Researcher: Which surface does this minibinder cover on its target, the Helicobacter chaperone ClpB?

The target is: MNYGLVMELQMIKVIFLEEQAKNAKRISQLDKAIRLCVSQEDAKGAKATRMEQAEYLKWDNLCNRMLMILNRKIRRLGEKDNG

The starting binder is: MSRSRPRSRRERRESLRRLFRGAPPVLRALQAIVRNGDPDPDQEEDEAYIAQALRALERAEARVDQ

A model of the two together, with the target as the first chain:
């Protein structure tokens, strides 16, 4: 019973880690796009692209919080077994 | 590559739409596991946070579609 739940939690954890890897690439790409807009004096494009990047940063923070919840749940399942 | 605009307004909106549509299924999977797992002191707080996050993503998607 606990082994199945731990495996499900680990699978979800992998999904969030994969999301963070995708986010890191996207955030980097958007940083370059912002710099391009600035170099072309495209203030409107820079602002829009920075707003887009902010949403990926929020999602990255959310992923971090979900990973913290997952790690806590996994840890507590191990503590129940020992205790 | 291009000396003009590499990202259009449509491309930016599509990017955000995909983000906001892709995130909720992952959160709902975690929500189900937290809901169905053994009770613990943090369960109510975790469920509330996940529910709040799901509502925030729904609102963000609606704003992009405007």
């Amino acid at each position: 019973m606990n082994y199945g739940l731990v495996m499900e939690l680990q699978m979800i954890k992998v999904i969030f880690l994969e999301e963070q890897a995708k986010n890191a690439k996207r955030i980097s790409q958007l940083d370059k796009a912002i710099r391009l807009c600035v170099s072309q004096e495209d203030a409107k494009g820079a602002k829009a692209t920075r707003m887009e990047q902010a949403e990926y940063l929020k999602w990255d923070n959310l992923c971090n919080r979900m990973l913290m919840i997952l790690n806590r749940k996994i840890r507590r399942l191990g503590e129940k077994d020992n205790g | 590559m291009s000396r003009s605009r590499p990202r259009s307004r449509r491309e930016r909106r599509e990017s955000l739409r995909r983000l906001f549509r892709g995130a909720p299924p992952v959160l709902r999977a975690l929500q189900a596991i937290v809901r169905n797992g053994d009770p613990d002191p943090d369960q109510e707080e975790d469920e509330a946070y996940i529910a709040q996050a799901l509502r925030a993503l729904e609102r963000a998607e609606a704003r992009v579609d405007q």

Modeller: It covers a helical surface with a hydrophobic middle, including target Phe16, Trp59, Leu62, Met66 and Ile69. Acidic Glu52 and Glu55 lie at one edge, and basic Arg72, Lys73 and Arg76 at another. The binder meets it with two helices and adjoining loops. All structures and outcomes here are computed predictions, with no assay behind them. Each binder mutant is compared with the template, meaning the best design so far.

Researcher: Does phenylalanine in place of Ala23, with leucine in place of Pro41, strengthen or weaken the complex?

Modeller: It greatly weakens the predicted complex. Ala23, in the binder's first helix, rests against target Trp59, while the binder's loop residue Pro41 grazes target Arg76. The mutant has no reliable placement. Crowding at Trp59 is plausible, but either mutation could be responsible.

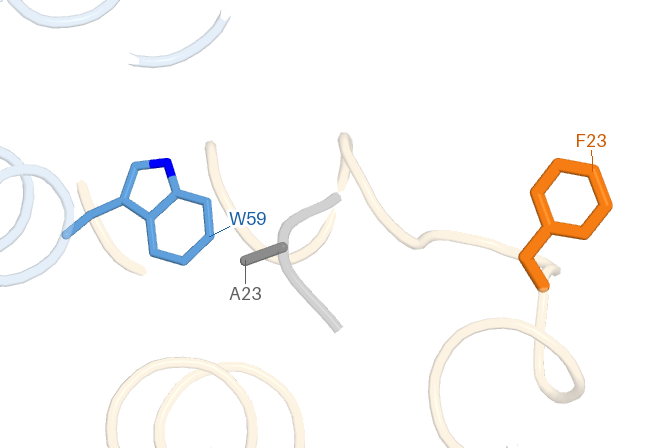
Phenylalanine in place of Ala23, overlaid on the template's pose beside target Trp59, with the old side chain gray, the new one orange and target residues blue. In every panel, a dashed line is a polar contact in that particular model; the text counts only contacts that most of the models share.

Researcher: Is threonine in place of Ile50 an improvement?

Modeller: No, it's a large predicted step backward. Ile50, in the second helix, lies against target Met66, and threonine keeps no steady contact. A smaller, polar side chain probably suits this oily patch poorly.

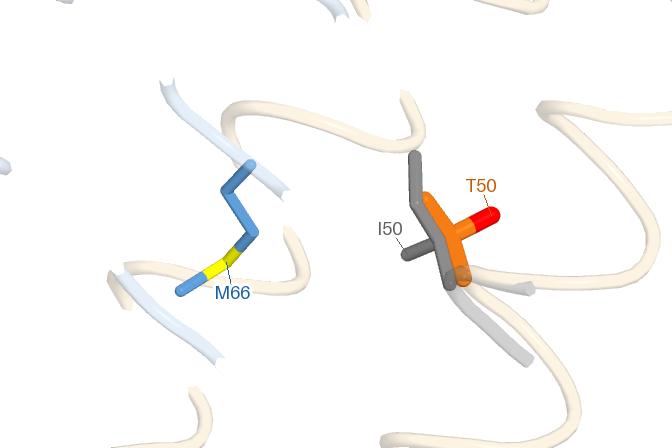
Threonine in place of Ile50, with target Met66.

Researcher: Would isoleucine in place of Phe20 change binding?

Modeller: Yes, it is expected to bind far more weakly. The first-helix phenylalanine leans on target Glu55, whereas the mutant cannot be placed with confidence. A flat ring may fit where a branched chain does not.

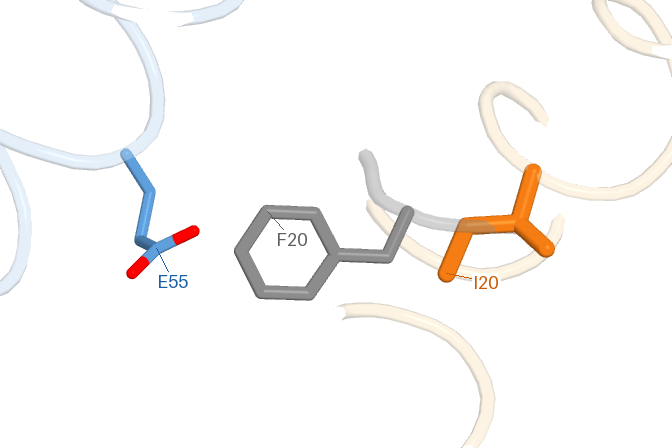
Isoleucine in place of Phe20, with target Glu55.

Researcher: Take phenylalanine in place of Leu30, with asparagine in place of Asp38: stronger, weaker or no change?

Modeller: No real predicted change, so the template stays. In the first helix, the ring keeps leucine's contacts with target Phe16, Met66 and Leu70 and adds Ile12 and Ile69. In the loop, asparagine loses the salt bridge to target Lys80. The effects might cancel, or both might be small.

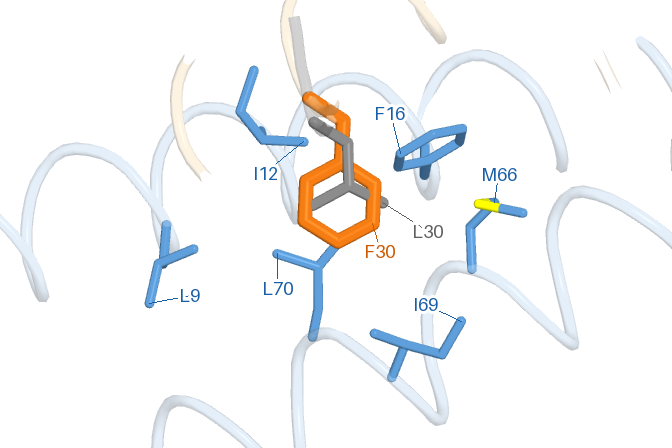
Phenylalanine in place of Leu30, with target Ile12, Phe16, Met66, Ile69 and Leu70.

Researcher: Does tyrosine in place of Phe20, with arginine in place of Asp46, leave binding intact?

Modeller: No, predicted binding is severely impaired, and no dependable pose emerges. In the template, Phe20 touches target Glu55, and second-helix Asp46 pairs with target Arg72. Repulsion between arginines is a reasonable suspicion, though this mutant cannot separate the mutations.

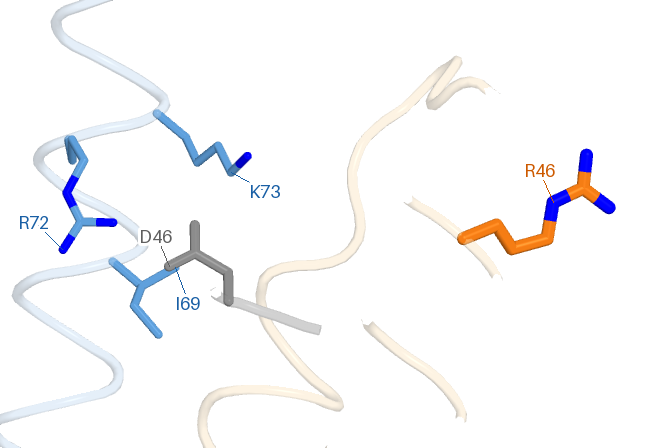
Arginine in place of Asp46, overlaid on the template's pose near target Ile69, Arg72 and Lys73.

Researcher: Is alanine in place of Arg12, with valine in place of Ile50, an improvement?

Modeller: No, computed binding falls sharply. First-helix Arg12 lies along target Ala48 and Glu52, while alanine only brushes Glu52. Valine still reaches target Met66. Both side chains shrink, and either could loosen the fit.

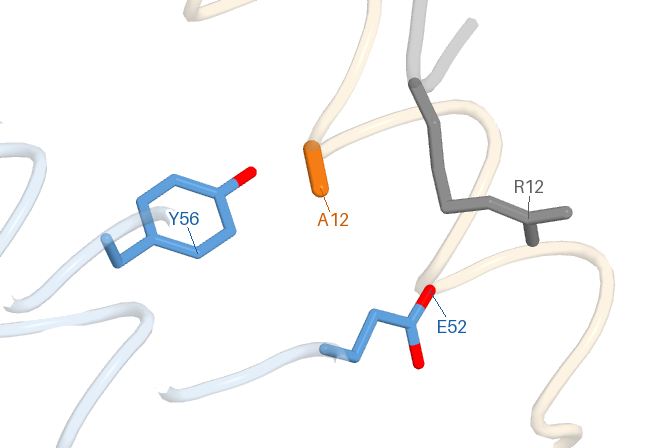
Alanine in place of Arg12 near target Glu52 and Tyr56, with the template overlaid on the new pose.

Researcher: Would tryptophan in place of Leu27 bind any differently?

Modeller: Yes, far more weakly in the prediction. Leu27 reaches from the first helix to target Phe16, Trp59 and Met66. The mutant finds no convincing pose, perhaps because tryptophan is too bulky for that space.

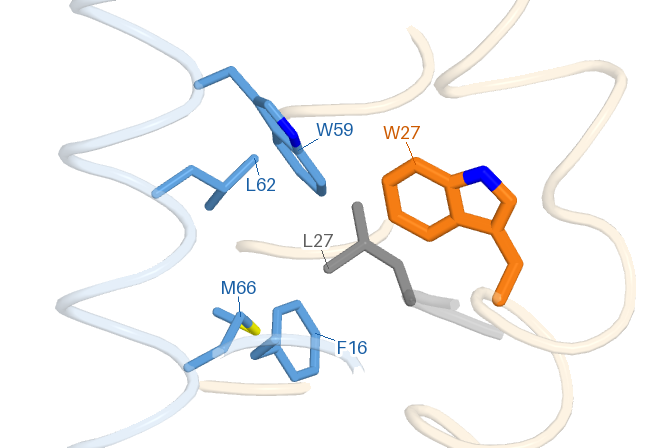
Tryptophan in place of Leu27, overlaid on the template's pose among target Phe16, Trp59, Leu62 and Met66.

Researcher: How would you class arginine in place of Leu27, with valine in place of Ala29: stronger, weaker or unchanged?

Modeller: A much weaker predicted binder. Valine keeps alanine's contact with target Ile12, but arginine loses leucine's hydrophobic contacts and the binder shifts. The cost of burying a charge is a likely cause, though it is not isolated here.

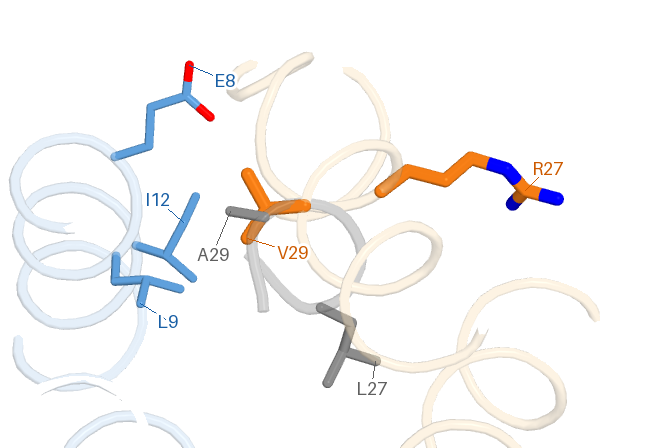
Arginine in place of Leu27 and valine in place of Ala29, with target Glu8, Leu9 and Ile12 and the template overlaid on the new pose.

Researcher: Does asparagine in place of Arg3 leave binding intact?

Modeller: Yes, modelled binding is essentially untouched. Neither residue, in the binder's opening loop, engages the target steadily. The template stays.

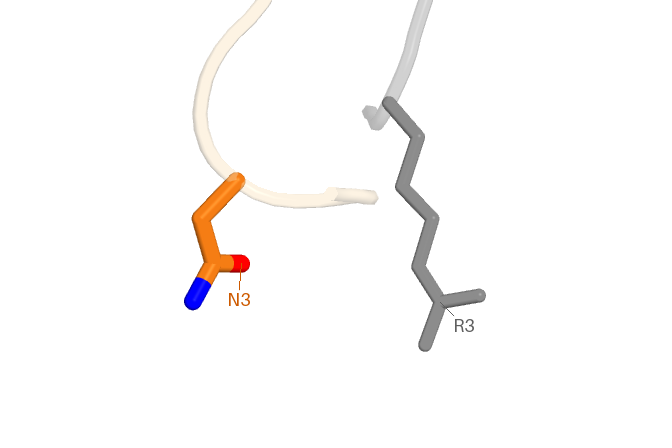
Asparagine in place of Arg3, with the template overlaid on the new pose.

Researcher: Does tyrosine in place of Leu57 strengthen or weaken the complex?

Modeller: It strengthens the predicted complex, and this mutant becomes the template. Leu57, in the second helix, only skims target Leu62. Tyrosine settles against both Leu62 and Trp59 of the target, so its longer, aromatic side chain seems to cover hydrophobic surface that leucine leaves open.

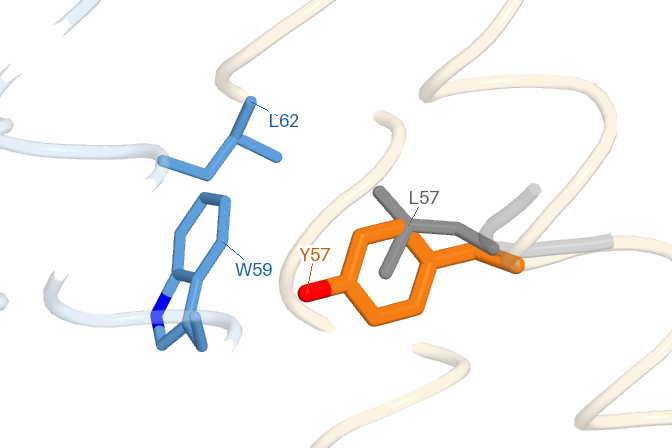
Tyrosine in place of Leu57, with target Trp59 and Leu62.

Researcher: Is aspartate in place of Pro25 an improvement on that template?

Modeller: No, it's a predicted step backward. Neither residue at this first-helix position holds a steady target contact, so the contacts don't explain the loss.

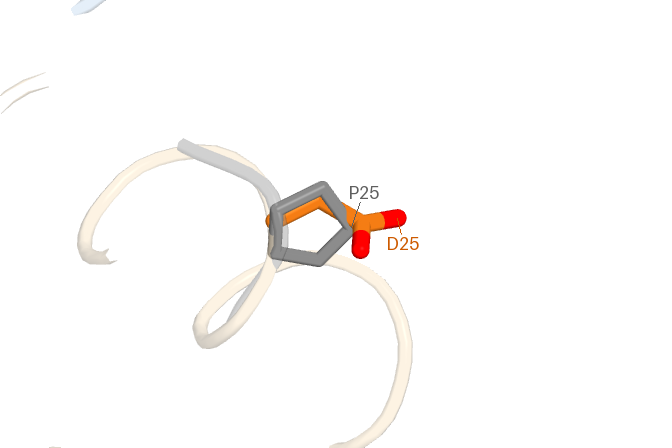
Aspartate in place of Pro25.

Researcher: Would tyrosine in place of Asp46 alter binding?

Modeller: Hardly at all in the prediction, so aspartate stays. Aspartate touches target Ile69 and forms a salt bridge with Arg72, while tyrosine lies against target Ile69, Arg72 and Lys73. The added packing may compensate for the lost charge pair.

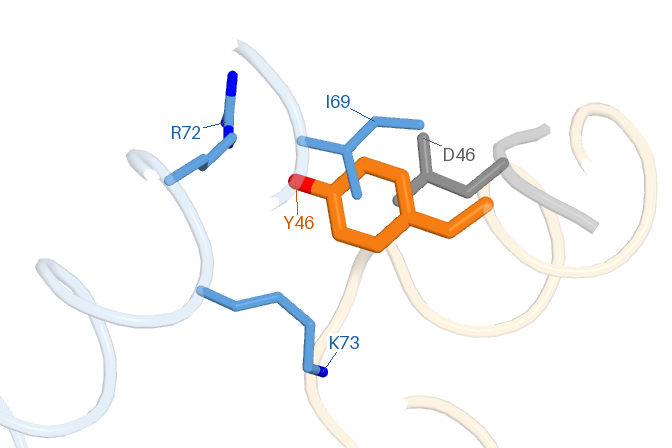
Tyrosine in place of Asp46, with target Ile69, Arg72 and Lys73.

Researcher: Is asparagine in place of Val26, with alanine in place of Leu27, stronger, weaker or unchanged?

Modeller: Far weaker, as computed, with no trustworthy pose. In the template, Val26 meets target Ile15 and Phe16, and Leu27 meets target Phe16, Trp59, Leu62 and Met66. Both mutations reduce the hydrophobic surface on offer, so either could matter.

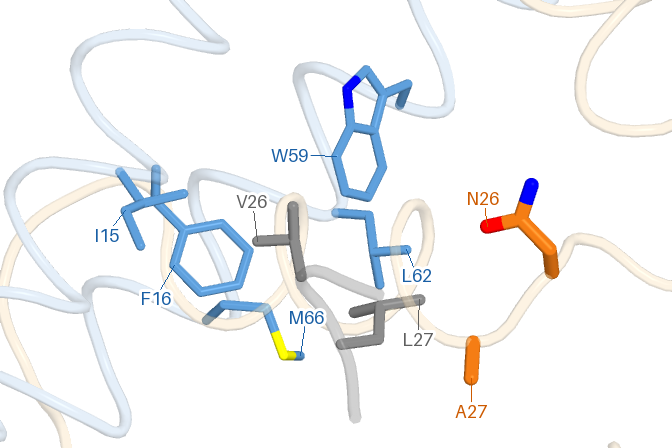
Asparagine in place of Val26 and alanine in place of Leu27, overlaid on the template's pose near target Ile15, Phe16, Trp59, Leu62 and Met66.

Researcher: Does alanine in place of Leu27 alone leave binding intact?

Modeller: No, it suffices to impair predicted binding severely, again leaving the pose uncertain. Alanine is probably too short to fill leucine's space by target Trp59 and Met66. Together with tryptophan and arginine, it suggests that both size and hydrophobicity matter here.

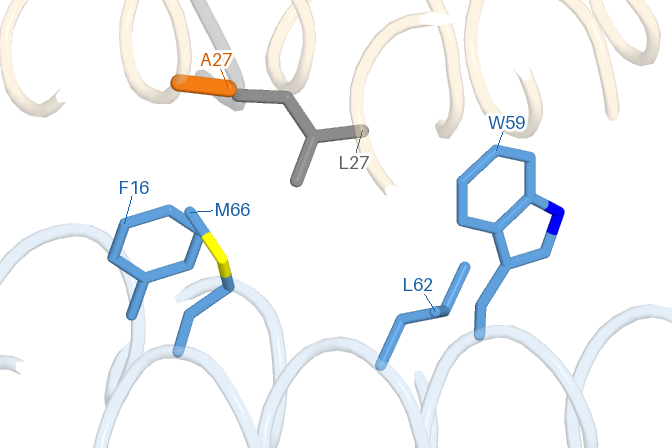
Alanine in place of Leu27, with target Phe16, Trp59, Leu62 and Met66.

Researcher: Does phenylalanine in place of Leu16, with valine in place of Ala23, strengthen or weaken the complex?

Modeller: It greatly weakens the modelled complex. Binder position 16 moves from target Glu52 and Glu55 to Tyr56, and position 23 from target Trp59 to Phe16 and Glu19. The whole binder shifts, possibly pushed by extra bulk at either first-helix position.

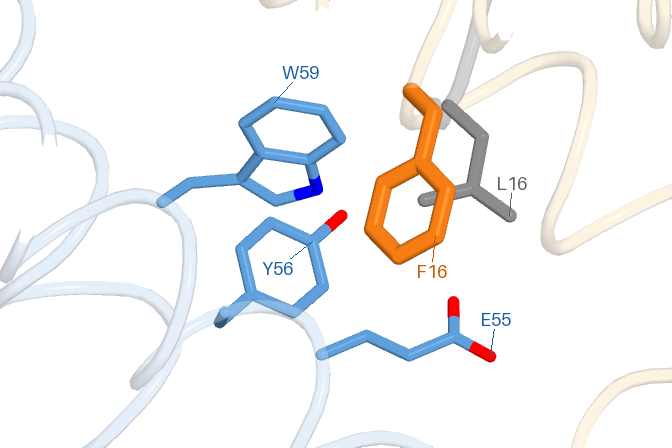
Phenylalanine in place of Leu16 near target Glu55, Tyr56 and Trp59, with the template overlaid on the new pose.

Researcher: Is leucine in place of Met1, with phenylalanine in place of Tyr49, an improvement?

Modeller: Yes, a predicted improvement, and both mutations enter the template. Binder position 1 has no steady contact either way. In the second helix, phenylalanine keeps tyrosine's contacts with target Leu62, Arg65 and Met66 and adds Ile69. Nearby packing rearranges, bringing binder Val26 onto target Trp59 and Met66. Losing the hydroxyl plausibly suits this hydrophobic patch, but neither mutation is assessed alone.

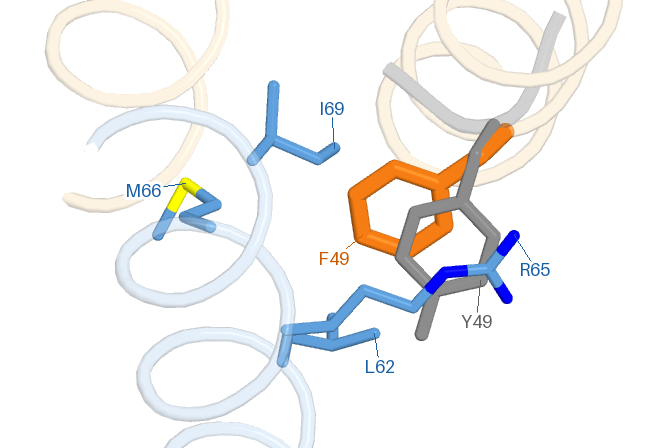
Phenylalanine in place of Tyr49, with target Leu62, Arg65, Met66 and Ile69.

Researcher: Would glycine in place of Pro6, with tyrosine in place of Phe20, bind any differently?

Modeller: Essentially no differently in the prediction, so neither is kept. Glycine, like proline, only grazes the target around Gln40 from the opening loop. Tyrosine preserves the ring's contact with target Glu55 and adds a hydrogen bond. That tolerance points toward arginine at binder position 46 as the trouble in the earlier pairing.

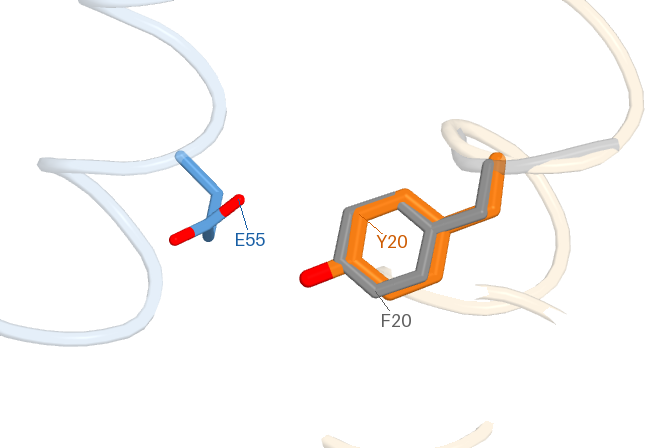
Tyrosine in place of Phe20, with target Glu55.

Researcher: Where does proline in place of Ser2 fall: stronger, weaker or no change?

Modeller: No appreciable change is predicted, and serine stays. Neither residue makes lasting target contact from this end of the binder.

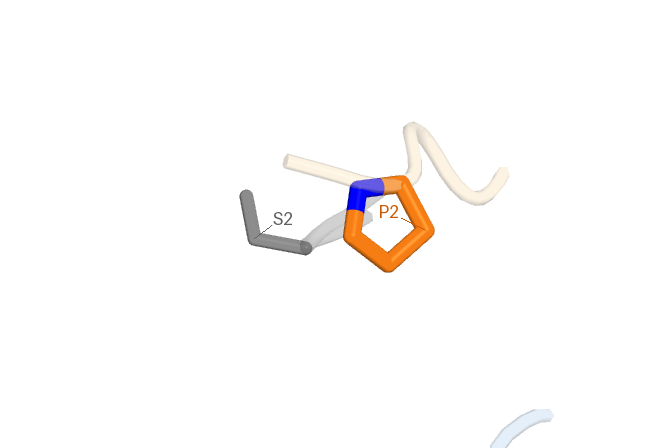
Proline in place of Ser2, with the template overlaid on the new pose.

Researcher: Does phenylalanine in place of Leu30, by itself, leave binding intact?

Modeller: No, it impairs predicted binding. The ring keeps leucine's contacts with target Phe16, Met66 and Ile69 and adds Leu70, but binder Val26 loses target Met66. It may disturb neighbouring packing in this template. Its earlier neutral outcome comes with a different template and a partner mutation.

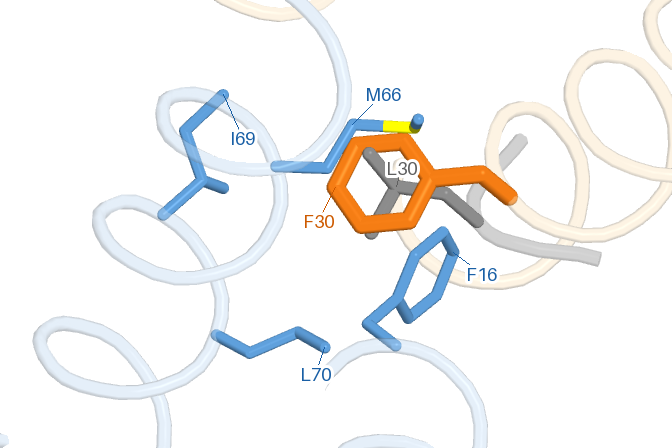
Phenylalanine in place of Leu30, with target Phe16, Met66, Ile69 and Leu70.

Researcher: Which design is best overall?

Modeller: The one with leucine in place of Met1, phenylalanine in place of Tyr49 and tyrosine in place of Leu57. Its predicted binding is far better than the starting binder's, and its interface is modelled with confidence.

Its sequence is: LSRSRPRSRRERRESLRRLFRGAPPVLRALQAIVRNGDPDPDQEEDEAFIAQALRAYERAEARVDQ

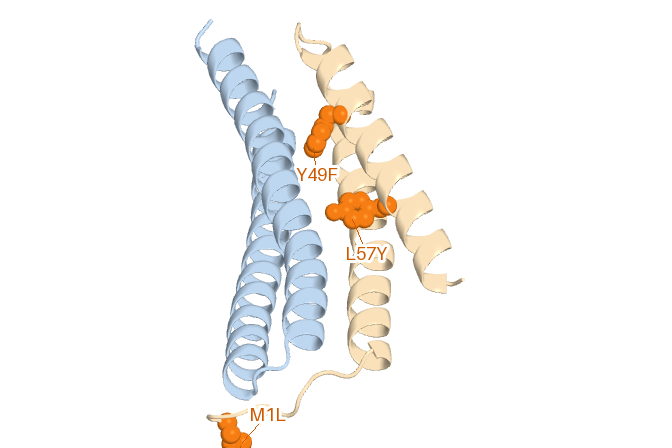
The whole final complex, with the target pale blue, the binder pale orange and side chains that differ from the start as orange spheres.

Researcher: What does this target want from a binder?

Modeller: The predictions favor a closely fitted hydrophobic centre, with binder Val26, Leu27 and Leu30 over target Phe16, Trp59 and Met66. Leucine fares far better at position 27 than the larger, smaller and charged alternatives. They also favor keeping binder Ile50 and having aromatic rings at position 20, against target Glu55, and at positions 49 and 57, around target Leu62.

At the edges, the modelled binder matches charge. Its Arg7 pairs with target Glu52 and its Glu45 with target Arg65, while its Asp38, Asp40, Asp42 and Asp46 face the target's basic stretch from Arg72 to Lys80. Tyrosine serves about as well at position 46.

The predictions argue against isoleucine at binder position 20, aspartate at 25, threonine at 50 and, in the best design, phenylalanine at 30. Positive charge at 46 and extra bulk at 16 or 23 also look unfavorable, though that evidence comes only from paired mutations.